Designing a minibinder against toxin ParE1/3/4

The target was toxin ParE1/3/4 from Pseudomonadota: MKPVITRRLADTDIETAFSYYMHEAGGAVASDFVEAVDALFSHIEQYPDAGSNHYGEQLDIPGLQHRLLTRFPYVVFYIEQPAYMDVLRVLHQQMDIPAQLQANI

The starting binder was: QKEVKESKKSIEKIIKRFERRVKQMMRVIKELEDEGDEIQALDVFPHFLHSFFLSFLMIEQLLPDMKKQKKKKKKKKKKKKKKKKKKKKK

Backbone model:
Amino acid sequence: MKPVITRRLADTDIETAFSYYMHEAGGAVASDFVEAVDALFSHIEQYPDAGSNHYGEQLDIPGLQHRLLTRFPYVVFYIEQPAYMDVLRVLHQQMDIPAQLQANI
Amino acid sequence: QKEVKESKKSIEKIIKRFERRVKQMMRVIKELEDEGDEIQALDVFPHFLHSFFLSFLMIEQLLPDMKKQKKKKKKKKKKKKKKKKKKKKK
Repeated sequence: MKPVITRRLADTDIETAFSYYMHEAGGAVASDFVEAVDALFSHIEQYPDAGSNHYGEQLDIPGLQHRLLTRFPYVVFYIEQPAYMDVLRVLHQQMDIPAQLQANI
Repeated sequence: QKEVKESKKSIEKIIKRFERRVKQMMRVIKELEDEGDEIQALDVFPHFLHSFFLSFLMIEQLLPDMKKQKKKKKKKKKKKKKKKKKKKKK
């Protein structure tokens, strides 16, 4: 199984979302978000081809896949690499996804 | 008491993620060493260090909830001490 590695922006995305939930809902919800992210990363490691490639085709980003978090309105974007699963971003589903992906890839 | 217990639970979730990330790092390093790509193992390490740093920052955000409880207790104790001191002066 290829382990998940998060890019710097993806880690920042996670921390930013965590801080948002800390402020708006408290530590229990914020930590549930991190737990949900970790659970999805585990599923990505087990099923590396299970993601949707819709944005990858639309944006001409070869190999780009995405999957939704359970319970939280966030989307995880990743590409399979030779030795690891490369998590690029963790974005709120209401963000301008094309703009966010094109600005920093 | 309940708020402190919930904050500890939340911190434990972040620590569990951190432990999982350490195991993932060790597995990646081993796989790259087995393939003879020791230089690529060094390139992967900074990604994990950044992830570890952000885990630390998340824990720091949870600590103010515990510090808020200590600060409330300290403020309540200070207010009680001030009230007692004022009563003695009169």

Every structure and binding outcome here was a prediction drawn from a modelled interface, and none was measured.

Trial 1 made the swap H47R in the binder's second helix, where the histidine lay against target I5. Predicted engagement improved over the starting design, so this variant became the reference, the best design so far and the basis for further swaps. R47 formed a salt bridge with target D86 and rested against target R7. The attraction to D86 probably outweighed the cost of bringing two positive charges together.

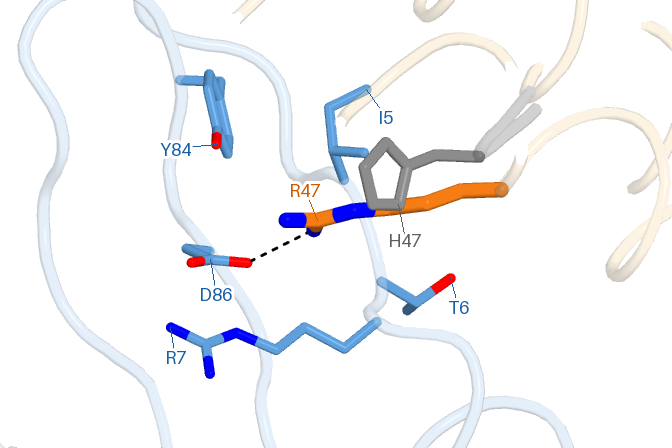
H47R with target I5, R7 and D86, showing the old side chain in gray, the new one in orange and target residues in blue. These views use one predicted model apiece and draw its polar contacts as dashes; the text counts only contacts that most of the models share.

Trial 2 paired M58F with Q61I, farther along that helix. M58 touched target E15 and F18, while Q61 hydrogen-bonded to target E15 and S19. As a result of these swaps, much predicted affinity was lost, and the reference stood. The binder could not be placed reliably, leaving no new contacts to interpret. An isoleucine side chain cannot make glutamine's hydrogen bonds, but either swap could have been responsible.

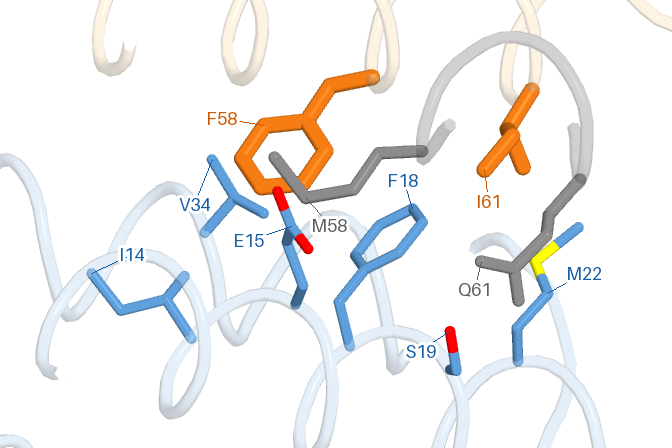
Q61I and M58F with target E15, F18, S19 and M22.

Trial 3 combined K13M, R21L and Q40R. In the first helix, K13 formed salt bridges with target D32 and E35, and R21 with target D38 and E45. In the second, Q40 grazed target Y84. For this combination, modelled binding was far worse, and no trustworthy pose emerged. Removing positive charges opposite an acidic surface may have hurt, though the individual effects could not be separated.

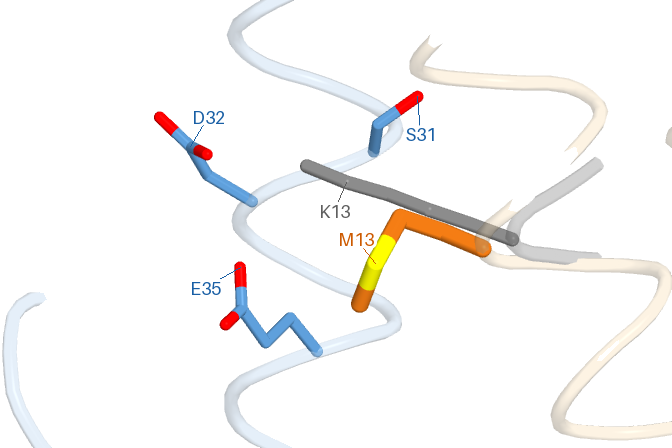
K13M with target S31, D32 and E35.

Trial 4 introduced S10A, R27E and E31F along the first helix. S10 hydrogen-bonded to target S31, R27 brushed target M1 and P3, and E31 just reached target A83. With these swaps, the binder was expected to bind about as tightly, and they were not kept. F31 settled against target A83, A10 gave up the hydrogen bond, and E27 had no lasting partner. Either these contacts mattered little, or small gains and losses cancelled.

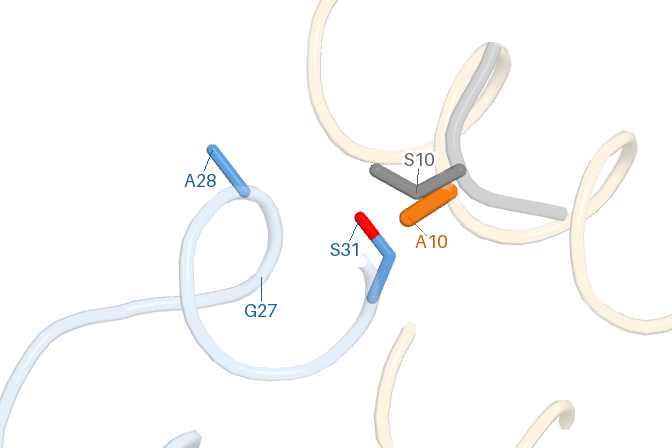
S10A with target G27, A28 and S31.

Trial 5 tested K13N, replacing the lysine that paired with target D32 and E35. Predicted engagement was comparable to that of the reference, which stayed in place. N13 hydrogen-bonded to target E35, suggesting that a neutral polar contact could stand in for the salt bridges here. Exposed salt bridges often contribute little because water competes for both partners.

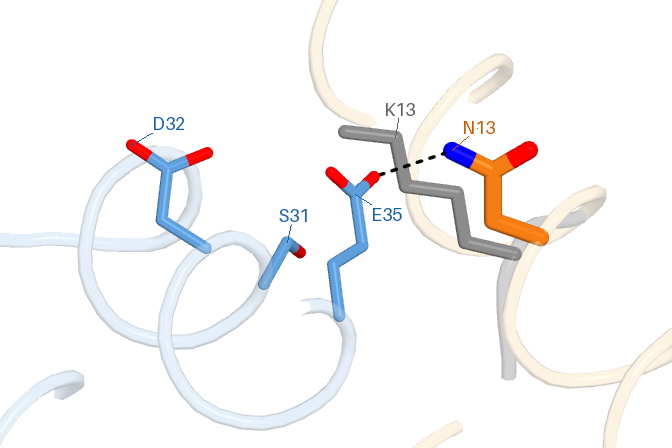
K13N with target S31, D32 and E35.

Trial 6 made R17L and L32M in the first helix, where R17 lay against target V34 and D38, and L32 against target A83. Predicted affinity was neither clearly gained nor lost, and the reference was unchanged. L17 retained the arginine's neighbours and added target E35, while M32 shifted to target Y84. Position 17 apparently could manage without a positive charge.

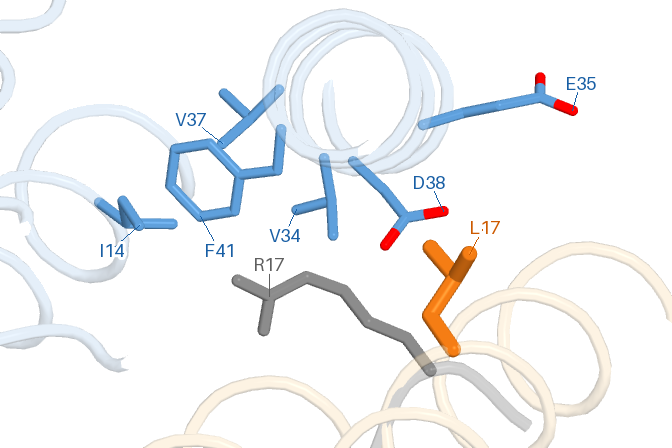
R17L with target V34, E35 and D38.

Trial 7 brought together R21E and L54R. R21 formed salt bridges with target D38 and E45, and L54, in the second helix, touched target D11, T12 and E15. The consequence for modelled binding was a large improvement, and both swaps entered the reference. R54 made a salt bridge with target D11 and lay against target I14, while E21 had no persistent contact. Arginine plausibly suited this acidic patch better than leucine, offering a positive tip on a chain that could still pack. The gain nevertheless belonged to the pair, since neither swap was tried alone.

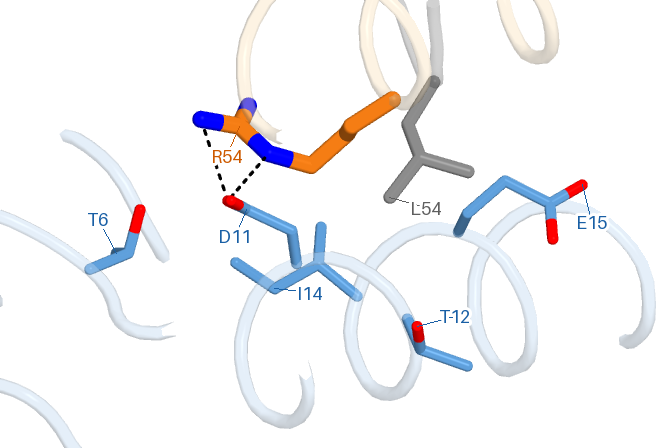
L54R with target D11, T12, I14 and E15.

Trial 8 tested I14F in the binder's first helix, where the isoleucine then had no stable contact with the target. With this swap, the binder was expected to bind far less tightly. F14 found no steady partner either, and binder S10, K13 and R17 lost their respective contacts with target S31, E35 and D38. The bulky ring may have changed how this helix sat, which would explain how a residue without contacts of its own could matter.

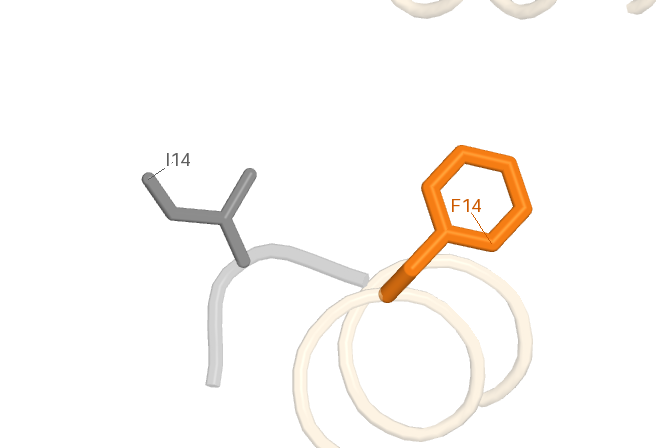
I14F, with the old binder laid onto the new pose and no target residue near enough to draw.

Trial 9 combined V28L, M58I and L62W. V28, in the first helix, nestled among target P3, I5 and Y84. M58 touched target F18, and nearby L62 touched target F18 and M22. Predicted engagement fell far below that of the reference, with no dependable pose. All three positions remained hydrophobic, so size or branching was the likelier problem, although no single swap could be blamed.

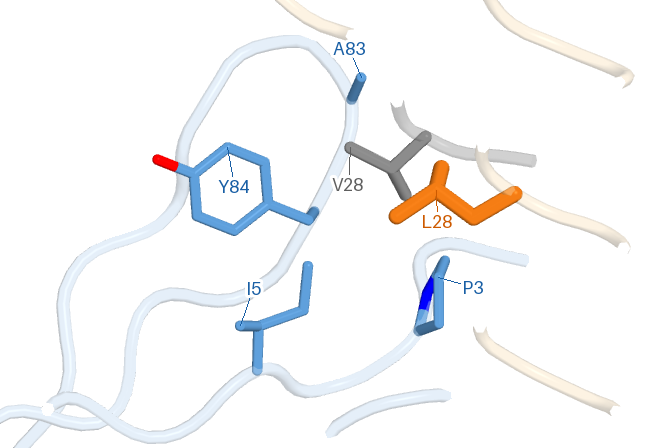
V28L with target P3, I5 and Y84.

Trial 10 introduced R17W, Q24K and H50F. R17 rested on target D38, Q24 on target P3, and H50, in the second helix, on target R8 and D11. As a result of these swaps, predicted affinity was gained, and all three were carried forward. W17 spread across target I14, V34, V37, D38 and F41. K24 added a salt bridge to target E45, and F50 kept the histidine's partners. Covering a largely hydrophobic patch with a broad ring and adding a charge pair were both plausible contributors, but their shares remained unknown.

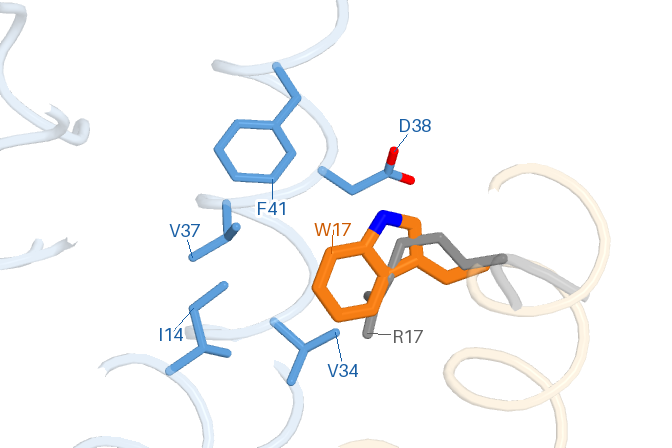
R17W with target I14, V34, V37, D38 and F41.

Trial 11 paired M25H with R54I. M25, in the first helix, touched target I5, while R54 bridged to target D11 and lay along target I14 and E15. For this pair, modelled binding worsened. H25 still reached target I5, and I54 still touched target D11 and E15, but the salt bridge was gone. That fitted a preference for positive charge at position 54, though placing a more polar histidine against an isoleucine could also have cost something.

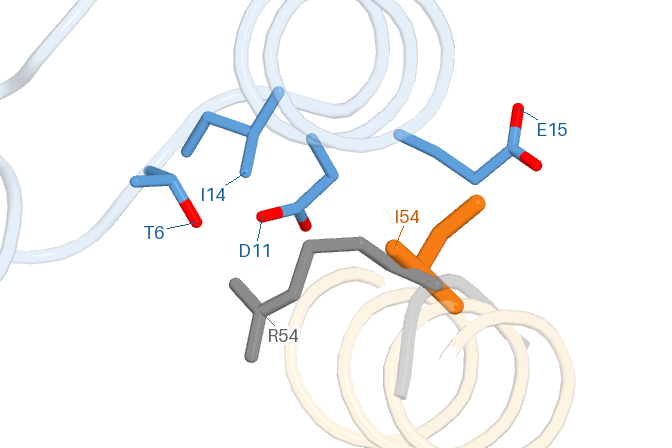
R54I with target D11, I14 and E15.

Trial 12 made the single swap R47Q, replacing the arginine that sat beside target R7 and paired with target D86. With glutamine there, the binder was expected to bind less tightly. Q47 touched target I5 and hydrogen-bonded to the backbone of target R8, while binder Q40 and V44 lost hold of target Y84. Both glutamine and histidine lacked the salt bridge and fared worse than arginine, supporting the idea that this charge pair mattered.

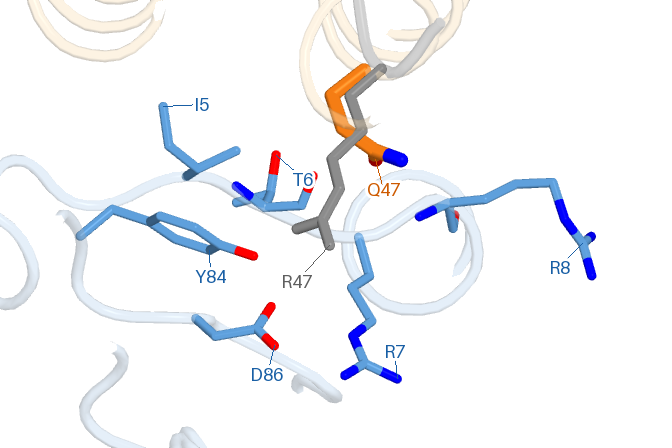
R47Q with target I5, R7, R8, Y84 and D86.

Trial 13 tested M58F alone, at a methionine that now touched target F18 and V34. Predicted engagement was greatly reduced relative to the reference. F58 kept those neighbours and added target I14 and E15, but binder W17 lost target I14, and binder I14 lost target F18. The rigid ring probably disturbed packing that flexible methionine allowed, so extra local contacts were a poor guide. This swap may also have contributed to the result of trial 2.

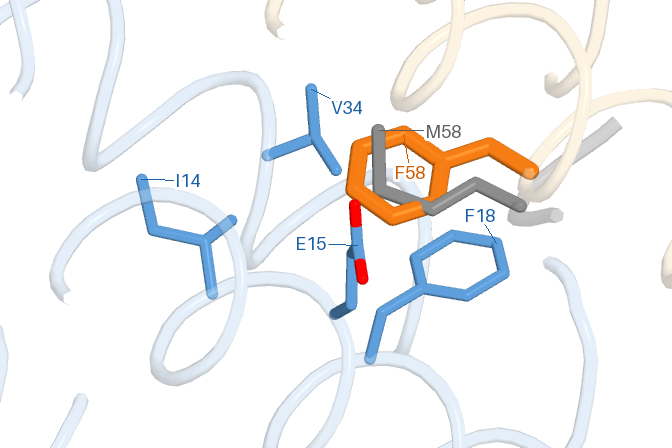
M58F with target I14, E15, F18 and V34.

Trial 14 made S51L in the second helix, where serine hydrogen-bonded to target D11 through both its side chain and its backbone. Predicted affinity was essentially neither gained nor lost, and the reference kept serine. L51 preserved the backbone bond, and binder W17 gained a hydrogen bond to target D38. The serine hydroxyl seemed dispensable, or its loss was offset.

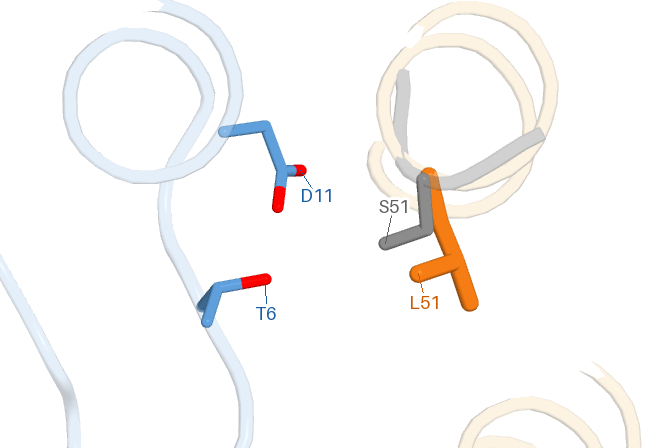
S51L with target T6 and D11.

Trial 15 combined S10Y, V28K and R54I. S10 hydrogen-bonded to target S31, V28 sat among target P3, I5 and Y84, and R54 paired with target D11. Here the consequence was far worse modelled binding, and the binder's placement was uncertain. Putting a charge into a hydrophobic cluster and removing the arginine's salt bridge were both reasonable suspects, but there were no reliable contacts to check.

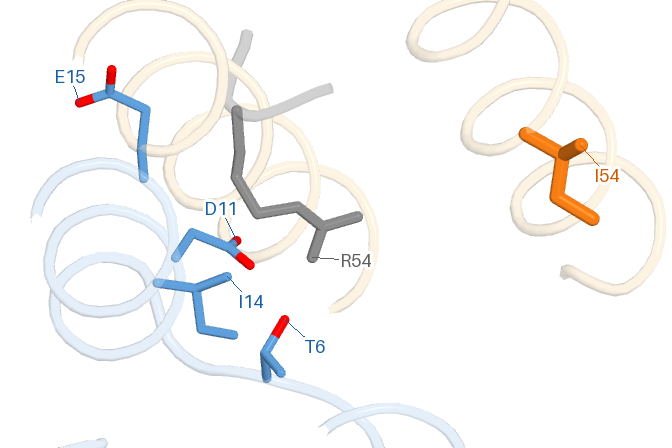
R54I with target D11, I14 and E15, the variant laid onto the earlier design's pose.

Trial 16 introduced S10L, W17F and Q61M. S10 bonded to target S31, W17 covered the patch around target V34, V37 and F41, and Q61 hydrogen-bonded to target E15 and S19. With these swaps, the binder was expected to bind much less tightly. L10 had no lasting contact, F17 only grazed target D38, and M61 retained only target F18. Reduced hydrophobic coverage and lost hydrogen bonds could each have contributed.

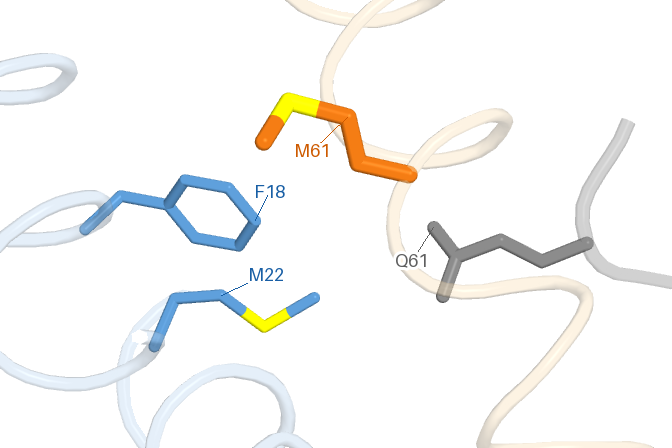
Q61M with target F18 and M22, the old binder laid onto the new pose.

Trial 17 paired I14F with V28K. Binder I14 now touched target F18, and V28 lay against target P3, I5 and Y84. Predicted engagement dropped far below that of the reference, and no credible pose was found. Because I14F alone had been very costly in trial 8, this result could not establish how much the lysine mattered.

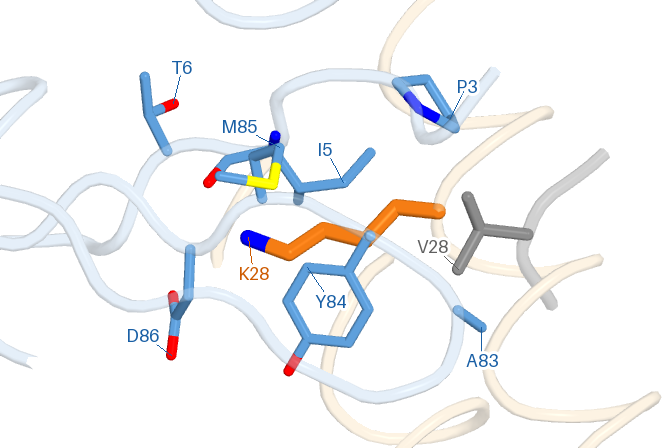
V28K with target P3, I5 and Y84, the variant laid onto the earlier design's pose.

Trial 18 combined S10Y, I14F and E19A in the first helix. S10 bonded to target S31, binder I14 touched target F18, and E19 had no regular partner. As a result of these swaps, much predicted affinity was lost. Y10 leaned on target S31 without the hydrogen bond, F14 and A19 made no steady contacts, and binder W17 came away from target I14, V34 and V37. This resembled the disturbance in trial 8, making I14F the leading suspect.

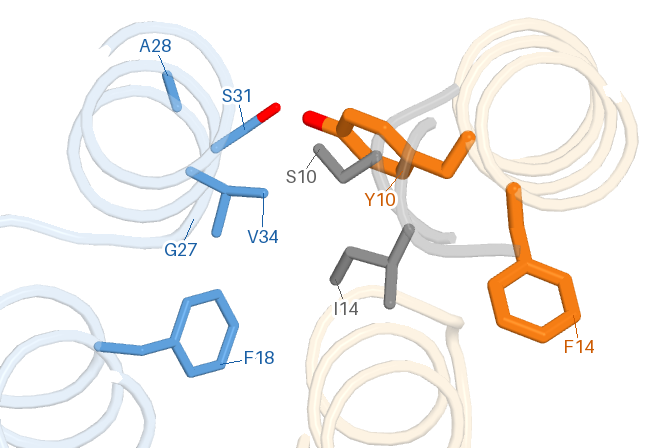
S10Y and I14F with target F18, G27, S31 and V34.

The best design overall was the reference from trial 10, carrying R17W, R21E, Q24K, H47R, H50F and L54R. It was predicted to bind far better than the start, with a confidently modelled interface.

Its sequence was: QKEVKESKKSIEKIIKWFEREVKKMMRVIKELEDEGDEIQALDVFPRFLFSFFRSFLMIEQLLPDMKKQKKKKKKKKKKKKKKKKKKKKK

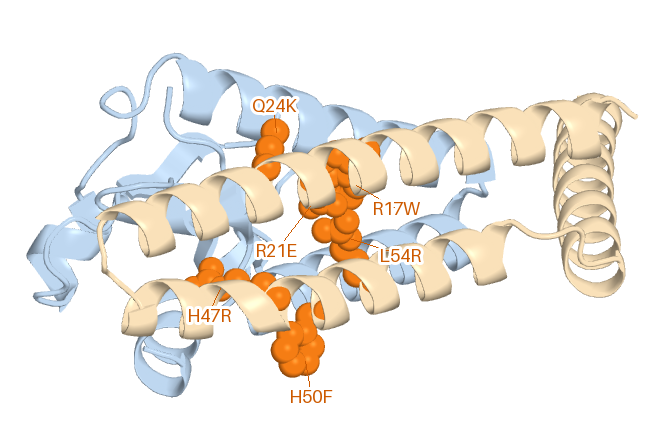
The whole final complex, with the target in pale blue, the binder in pale orange and side chains that differ from the start as orange spheres.

The predictions favored positive side chains facing particular acidic residues on the target. Binder R47 opposite target D86 had the clearest support, from single swaps. Binder R54 opposite target D11 and binder K24 opposite target E45 were supported only in combinations. Charge seemed less important at binder position 13, where asparagine served about equally well.

They also favored well-fitted hydrophobic packing. The best design placed a broad tryptophan at position 17 over target I14, V34, V37 and F41, a compact valine at 28 among target P3, I5 and Y84, and a flexible methionine at 58 and a leucine at 62 against target F18. Nearby, a polar glutamine at 61 supplied hydrogen bonds to target E15 and S19.

The predictions argued most directly against phenylalanine at binder positions 14 and 58, and against giving up R47. Replacing binder V28, R54 or Q61 also accompanied losses every time, but always alongside other swaps, so the case for preserving each was less certain.